# A minibinder for an ANTAR domain-containing protein

The target is an ANTAR domain-containing protein from Nonomuraea.

Target sequence: MTRLPAGSENLTMYCVLIVVDTPGRRVSGARLRAALTDSAAGNDRTEHIFMDVRDGLLALVLYLRAADLDVARLKAEQLCRRAMAVATPPDALWMIRSTTVL

Starting binder: DNKFIIFIIIALLKGIIFTIEYLIKEYNDDDLNELLKKVKKIYDKFKSNSSDDEDEDKEEIKKVLKIIKKLLKKIKKQIEKILKEIEKKKKKK

Folding the sequences together gives this model.
């Protein structure tokens, strides 16, 4: 546990769009929102999350603070993968189609 | 592929609207009401103008993407401003 992470004052706000393919499955929005909230509370500087669930596709827009663009992308993808692992069964087929820092 | 890009644009515009509504309600940021009206108009127009004409769609896509980029910059700055004010209030306690 880190009480004072290095470089916390050098964080920049990033907006990250993640598109997830969810073929043959409609992801529960309520379950995913809960998973995203729990995952974000753990160790991320995630300030706001929007999600749009469609048949076969999921869009996540994440507003988070990070030291740079590469860290923002990594944190957003980690958050997405953790949340999807909790919100979907272990045999669910899904993959991140794209991650775009806006 | 225009169909995928159109999906992205719709998701981004819905996300921008949701974020602006959140900021207005949760942080009493009434200065964003005019922006919300403008973004809803852009969303409604883009959604209704999505047609089978690929050339017309390409021009509309380019215009909307430029607008989205400007909107996201403005929203990020507003969120940073709000978070900075919240941090100041917490330190006074």

All structures and outcomes here were computed, and no binding was measured.

## Helices 1 and 3 against the target's strands

The first variant changed the binder's Tyr22 to Leu and Glu80 to Gln. Tyr22, on helix 1, had rested against the target's His48, while Glu80, on helix 3, lay against the target's Met13 and hydrogen-bonded to its backbone. Predicted binding was far weaker. The binder could not be placed reliably, so neither replacement could be singled out.

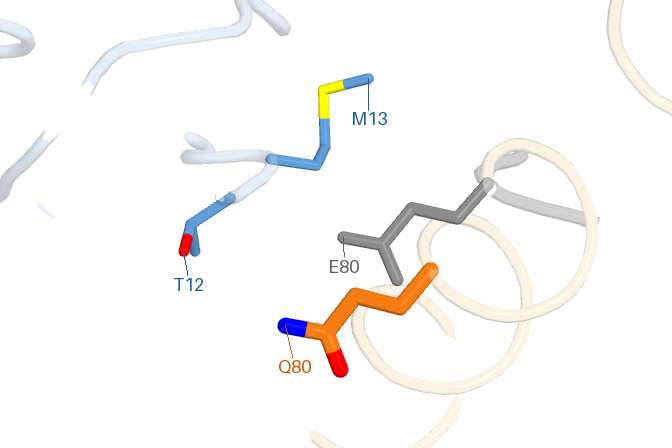
Glu80 to Gln near the target's Thr12 and Met13, with the old side chain gray, the new one orange and target residues blue. Each close-up shows one of several predicted models, with close polar atoms joined by dashes; the description keeps to bonds found in a majority of the models.

Next came Phe4 to Ala, Ala11 to Gln and Leu83 to Gln. Phe4 had covered the target's Val19 and Arg97, Ala11 had grazed its Phe50, Asp52 and Ala59, and Leu83 had met its Glu47. Computed binding fell sharply, leaving no trustworthy arrangement. Lost hydrophobic surface or crowding at position 11 could have been responsible.

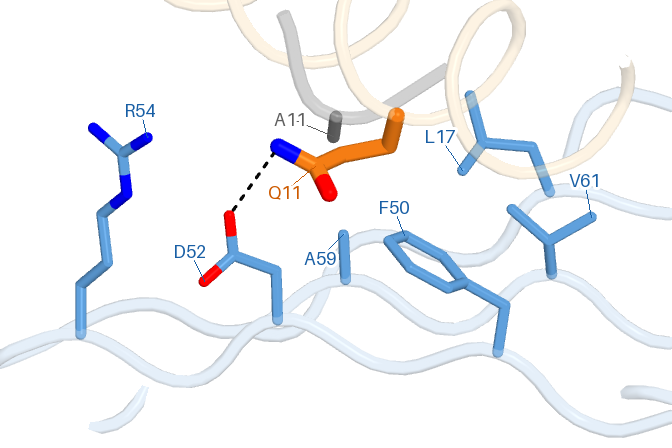
Ala11 to Gln among target residues including Phe50, Asp52 and Ala59.

Lys14 to Asp was combined with Leu72 to Phe and Glu80 to Tyr. Lys14 had lain against the target's Phe50 and formed a salt bridge with its Asp52, though close to the like-charged Arg54. Leu72 had touched the target's Leu102, and Glu80 its Met13. The set was predicted to be strongly deleterious, and the docking became uncertain. An aspartate facing Asp52 would turn attraction into repulsion, although the new aromatic rings may also have fitted poorly.

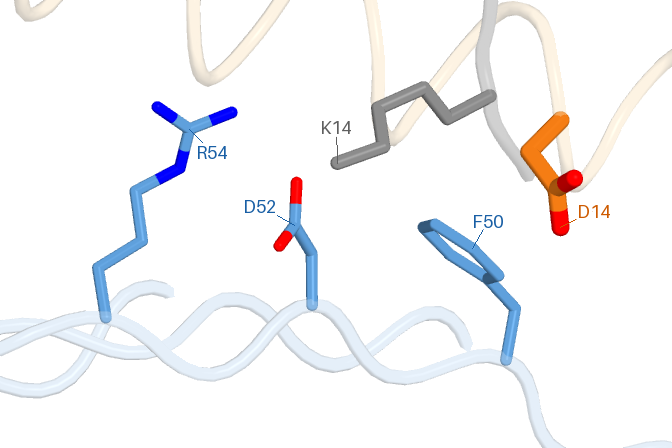
Lys14 to Asp beside the target's Phe50, Asp52 and Arg54.

## Along the face of helix 1

The binder's Phe18 had leaned on the target's His48 and Phe50, and Leu83 on its Glu47. With Phe18 to Leu and Leu83 to Arg, the design was predicted to bind worse. The binder shifted, bringing Leu18 against the target's Phe50 and Tyr63 and Arg83 against its Thr12. New hydrogen bonds reached Tyr63, but the binder's Thr19 lost its bond to His48 and Ile8 left the target's Leu17. The rearranged fit seemed the poorer one.

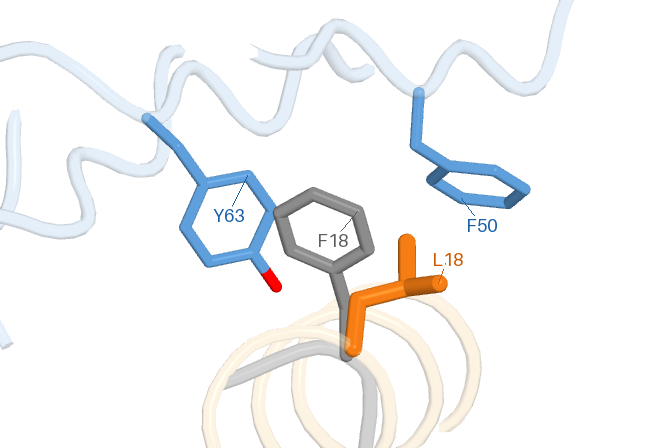
Phe18 to Leu near the target's Phe50 and Tyr63, with the old binder laid onto the new pose.

Another variant made Phe7 to Tyr and Leu12 to His. Phe7 had sat against the target's Arg54, Leu57 and Ala59, and Leu12 against its Leu17 and Leu102. Predicted binding dropped steeply, and no dependable complex emerged. Both replacements put polar groups against largely hydrophobic surface, where shedding water was probably costly.

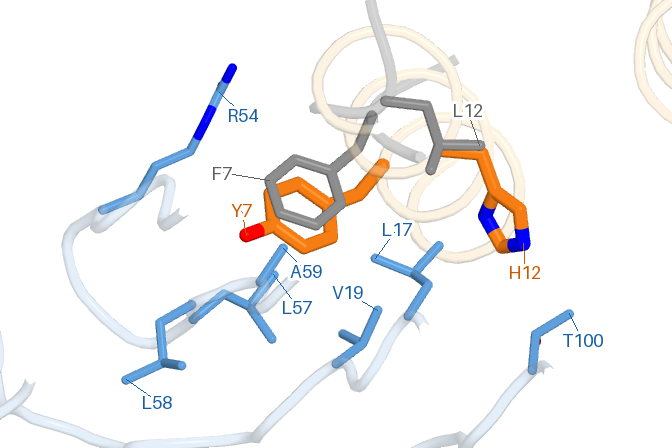
Phe7 to Tyr and Leu12 to His near target residues including Leu17, Arg54, Leu57 and Ala59.

Phe4 to Arg and Ala11 to Asp altered the ring on the target's Val19 and Arg97 and the methyl group near its Phe50, Asp52 and Ala59. This pair was predicted to bind far worse, with the binder's position unresolved. Each new charge may have faced its own kind, Arg4 near Arg97 and Asp11 near Asp52. The starting design remained the running best.

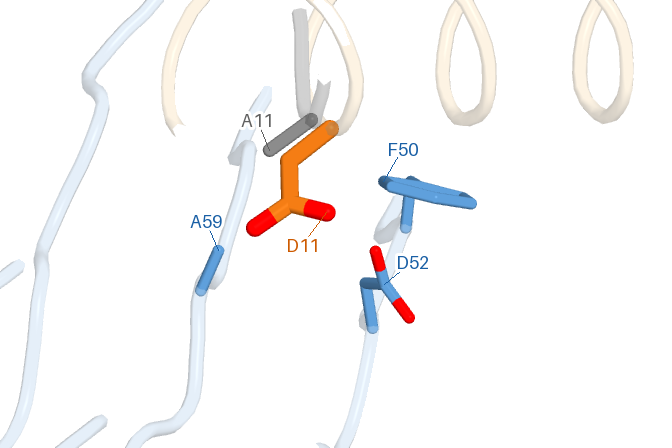
Ala11 to Asp near the target's Phe50, Asp52 and Ala59, with the variant laid onto the earlier design's pose.

## Around the target's Phe50 and His48

Gly15 to Ser was paired with Ile42 to Leu. Gly15 had only brushed the target's Phe50, and Ile42, on helix 2, had no lasting target contact. Computed binding rose greatly, making this the running best. Ser15 nestled against the target's Phe50 and Val61, plausibly filling a gap left by glycine and steadying the helix. Leu42 stayed off the interface but may have helped through the fold.

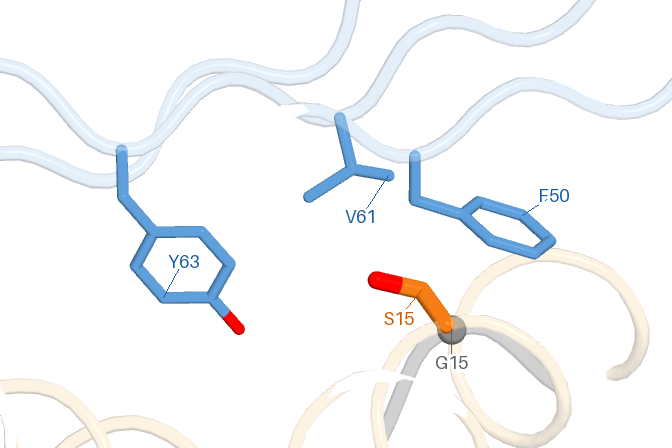
Gly15 to Ser beside the target's Phe50, Val61 and Tyr63.

On that background, Phe18 to Asn replaced the ring against the target's His48 and Phe50, and Glu80 to His replaced the hydrogen-bond partner of its Met13 backbone. The combination was predicted to be neutral and was not kept. Asn18 stayed against Phe50 and hydrogen-bonded to His48 in place of the binder's Thr19, while His80 only skimmed the target's Leu11. Neither old side chain appeared indispensable, though a gain could have masked a loss.

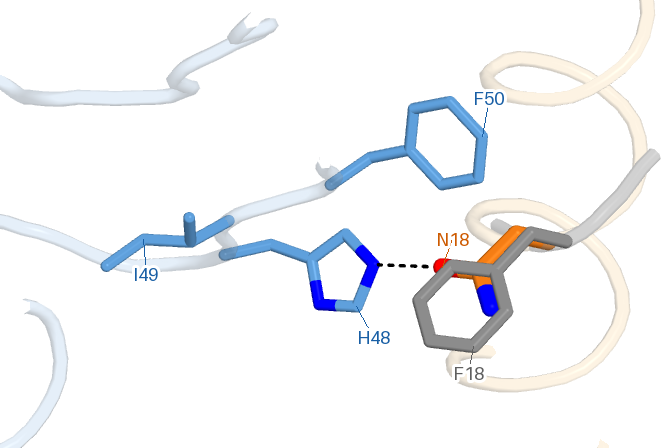
Phe18 to Asn beside the target's His48, Ile49 and Phe50.

Phe18 to Asp changed the same ring over His48 and Phe50, this time alongside Ile79 to Phe on helix 3, where the isoleucine had touched the target's Met13 and Tyr63. Predicted binding was stronger, and both replacements entered the running best. Asp18 took over the His48 hydrogen bond from Thr19 and still touched Phe50. Phe79 kept the old contacts and also reached the target's Glu47 and His48. The broader ring was a plausible source of the gain, but it was not tested alone.

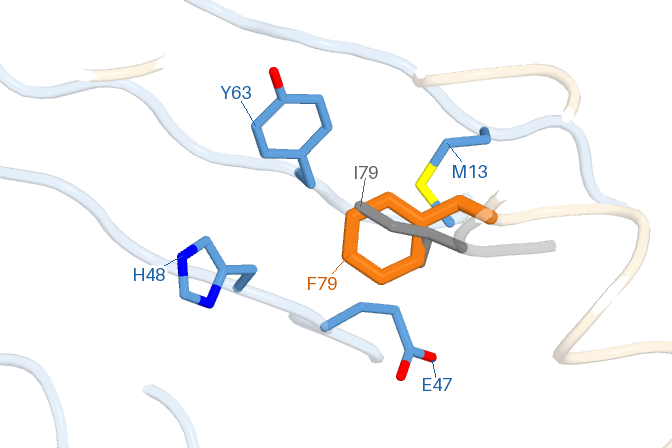
Ile79 to Phe among the target's Met13, Glu47, His48 and Tyr63.

## The margins of the interface

Ser50 to Asp changed a helix 2 residue away from the target, and Leu83 to Ile one that now lay against the target's Glu47 and Arg65. Computed binding hardly moved, so the running best stood. Ile83 held the same partners and Asp50 found none, suggesting that either branched side chain suited position 83.

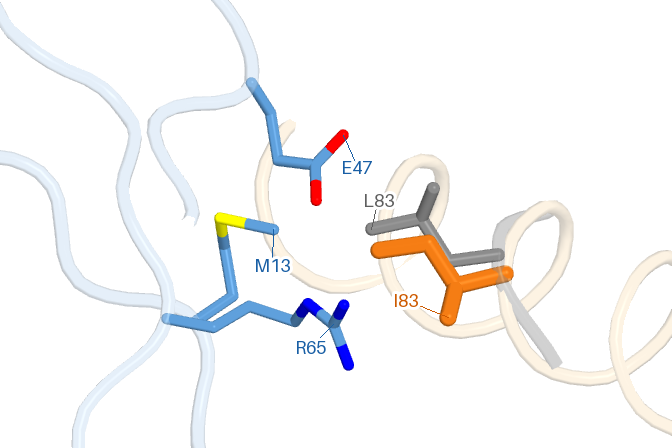
Leu83 to Ile beside the target's Met13, Glu47 and Arg65.

The binder's Ile8 had rested on the target's Leu17, whereas Glu26 had no regular partner there. Ile8 to Val with Glu26 to Lys was predicted to make little difference and was set aside. The shorter Val8 made only glancing contact with the target's Leu17 and Val19, but the binder's Leu12 settled against Leu17, perhaps compensating.

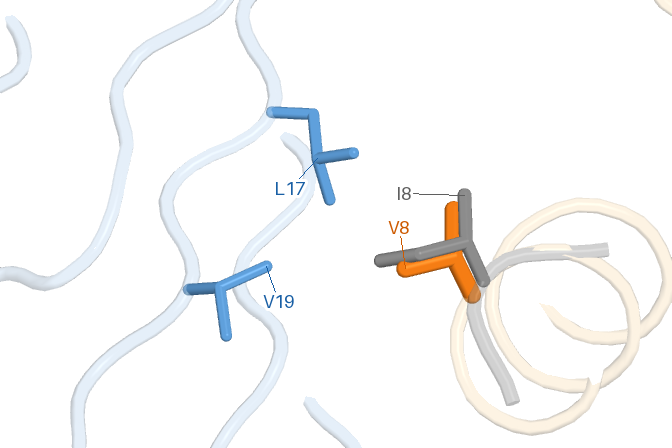
Ile8 to Val near the target's Leu17 and Val19.

Leu83 to Ile returned with Ile10 to Leu and Tyr22 to Glu. Leu83 had met the target's Glu47 and Arg65, Ile10 had grazed its Arg54, and Tyr22 had lain on its His48. Computed binding went down. Ile83 and Glu22 kept those partners, but Leu10 lost touch, and the binder's Thr19 and Lys76 came away from the target's His48 and Cys15, respectively. Since Ile83 had been tolerated earlier, suspicion fell on the helix 1 replacements.

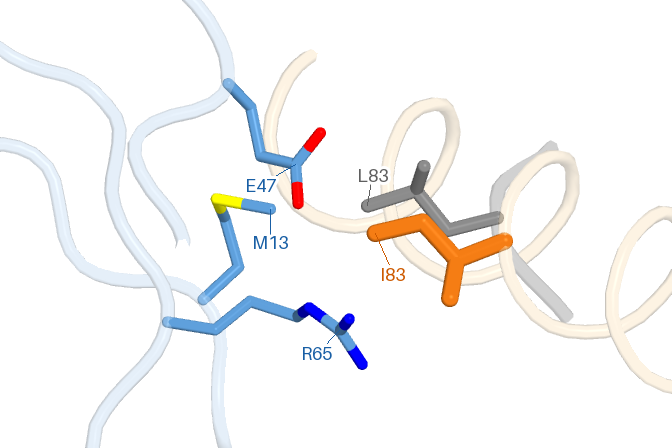
Leu83 to Ile, in this combination, near the target's Met13, Glu47 and Arg65.

Tyr22 to Thr, Phe79 to Lys and Lys91 to Leu were tried together. Tyr22 had covered the target's His48, Phe79 had spanned its Met13, Glu47, His48 and Tyr63, and Lys91 had been clear of the interface. The result was predicted to be strongly deleterious. Thr22 scarcely reached His48, and Lys79 kept Met13 and formed a salt bridge with Glu47 but gave up His48 and Tyr63. The charge pair apparently could not make up for the packing of the lost rings.

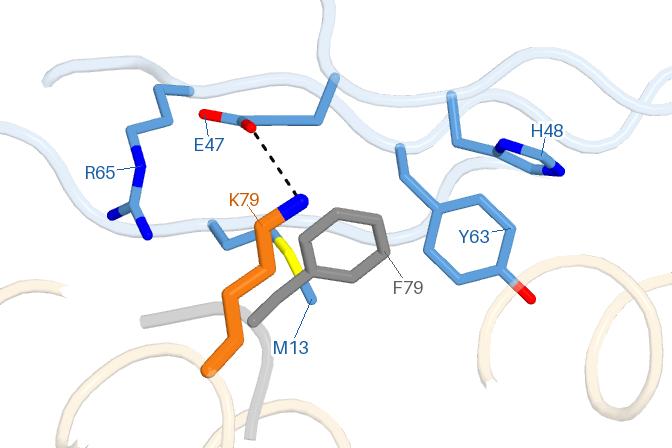
Phe79 to Lys among the target's Met13, Glu47, His48, Tyr63 and Arg65.

## The target's Leu102, Leu57 and His48

On helix 3, Lys58 to Glu and Lys69 to Leu changed residues without persistent target contacts, while Leu72 to Ile changed one touching the target's Leu102. The trio was predicted to be beneficial and became the running best. Ile72 touched the target's Cys15 as well as Leu102, Leu69 brushed Leu102, and the binder's Leu12 gained contact with Leu17 and Leu102. This hydrophobic cluster had probably tightened, though an indirect effect of Glu58, still off the interface, remained possible.

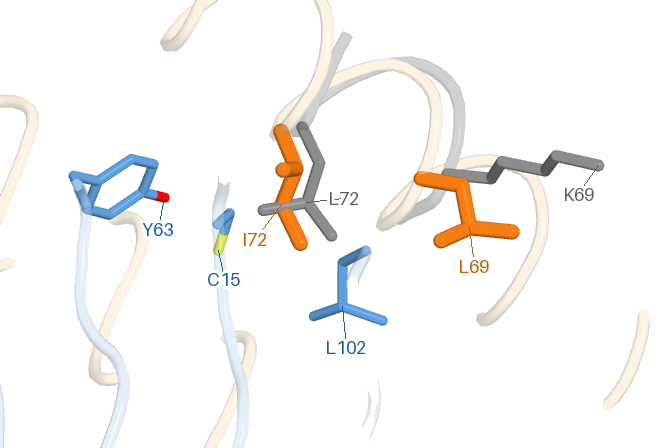
Leu72 to Ile and Lys69 to Leu near the target's Cys15, Tyr63 and Leu102.

Phe4 to Thr, accompanied by Ser50 to Asp away from the interface, removed a ring that now touched the target's Val19, Leu57 and Arg97. Predicted binding was about the same, and neither replacement was adopted. Thr4 kept only Leu57, while the binder's Ile8 moved from the target's Leu17 to its Val19. The ring thus seemed dispensable here, hinting that position 11 had contributed to the earlier losses involving Phe4.

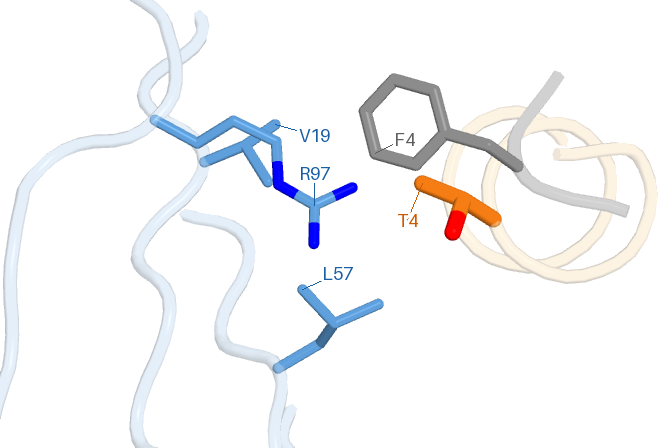
Phe4 to Thr beside the target's Val19, Leu57 and Arg97.

Asn2 to Gln and Asp18 to Glu lengthened both side chains. Asn2 had been free of the target, while Asp18 had hydrogen-bonded to the target's His48 and touched its Phe50. The pair was predicted to be neutral, leaving the running best unchanged. Glu18 preserved both interactions, so the site apparently accepted either length.

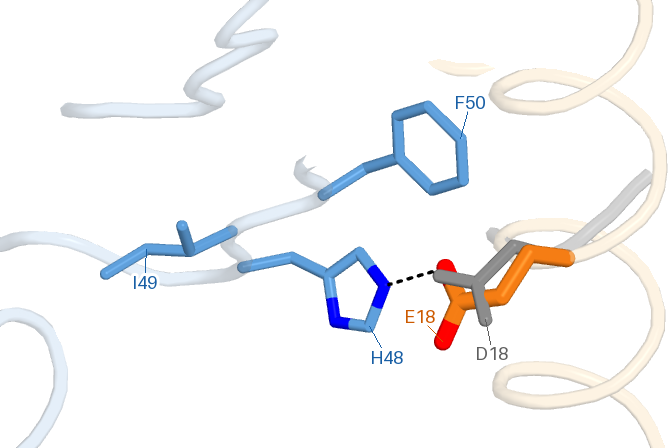
Asp18 to Glu beside the target's His48, Ile49 and Phe50.

## What this target wants

The best design overall carried Gly15 to Ser, Phe18 to Asp, Ile42 to Leu, Lys58 to Glu, Lys69 to Leu, Leu72 to Ile and Ile79 to Phe. It was predicted to bind far better than the start, with a confidently modelled interface.

Final binder: DNKFIIFIIIALLKSIIDTIEYLIKEYNDDDLNELLKKVKKLYDKFKSNSSDDEDEDEEEIKKVLKIILKLIKKIKKQFEKILKEIEKKKKKK

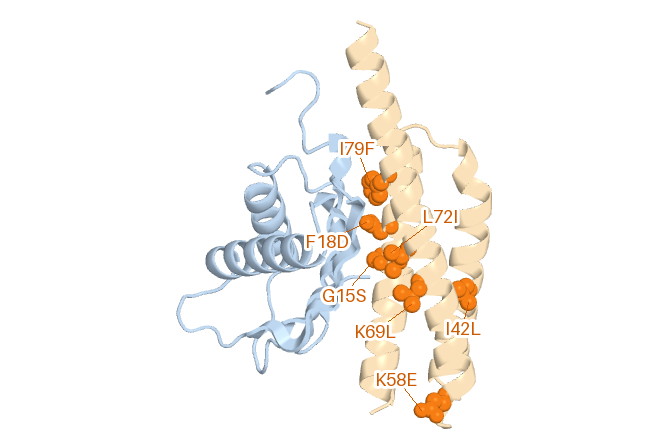
The whole final complex, with the target pale blue, the binder pale orange and side chains that differ from the start as orange spheres.

The predictions favor two helices laid against the target's strands, though no replacement was tested alone. On helix 1, they favor hydrophobic residues at 7, 8 and 12 over the target's Leu57, Leu17 and Leu102, alanine at 11, and lysine at 14 opposite its Asp52. Serine suits 15, against the target's Phe50 and Val61, and a hydrogen-bonding residue such as Asp or Glu suits 18, facing its His48. Thr19 and Tyr22 complete that patch, and every variant lacking Tyr22 had weaker predicted binding.

On helix 3, the predictions favor isoleucine at 72 by the target's Cys15 and Leu102, and phenylalanine at 79 across its Met13 and Tyr63. The binder's Ile75 also rests on Tyr63, while Lys76 and Glu80 hydrogen-bond to the target's backbone. Positions 4, 80 and 83 allow some latitude. The changes to avoid, on this evidence, are polar groups at 7 and 12, larger polar residues at 11, acids facing the target's Asp52, and trading aromatic packing for a salt bridge at 79.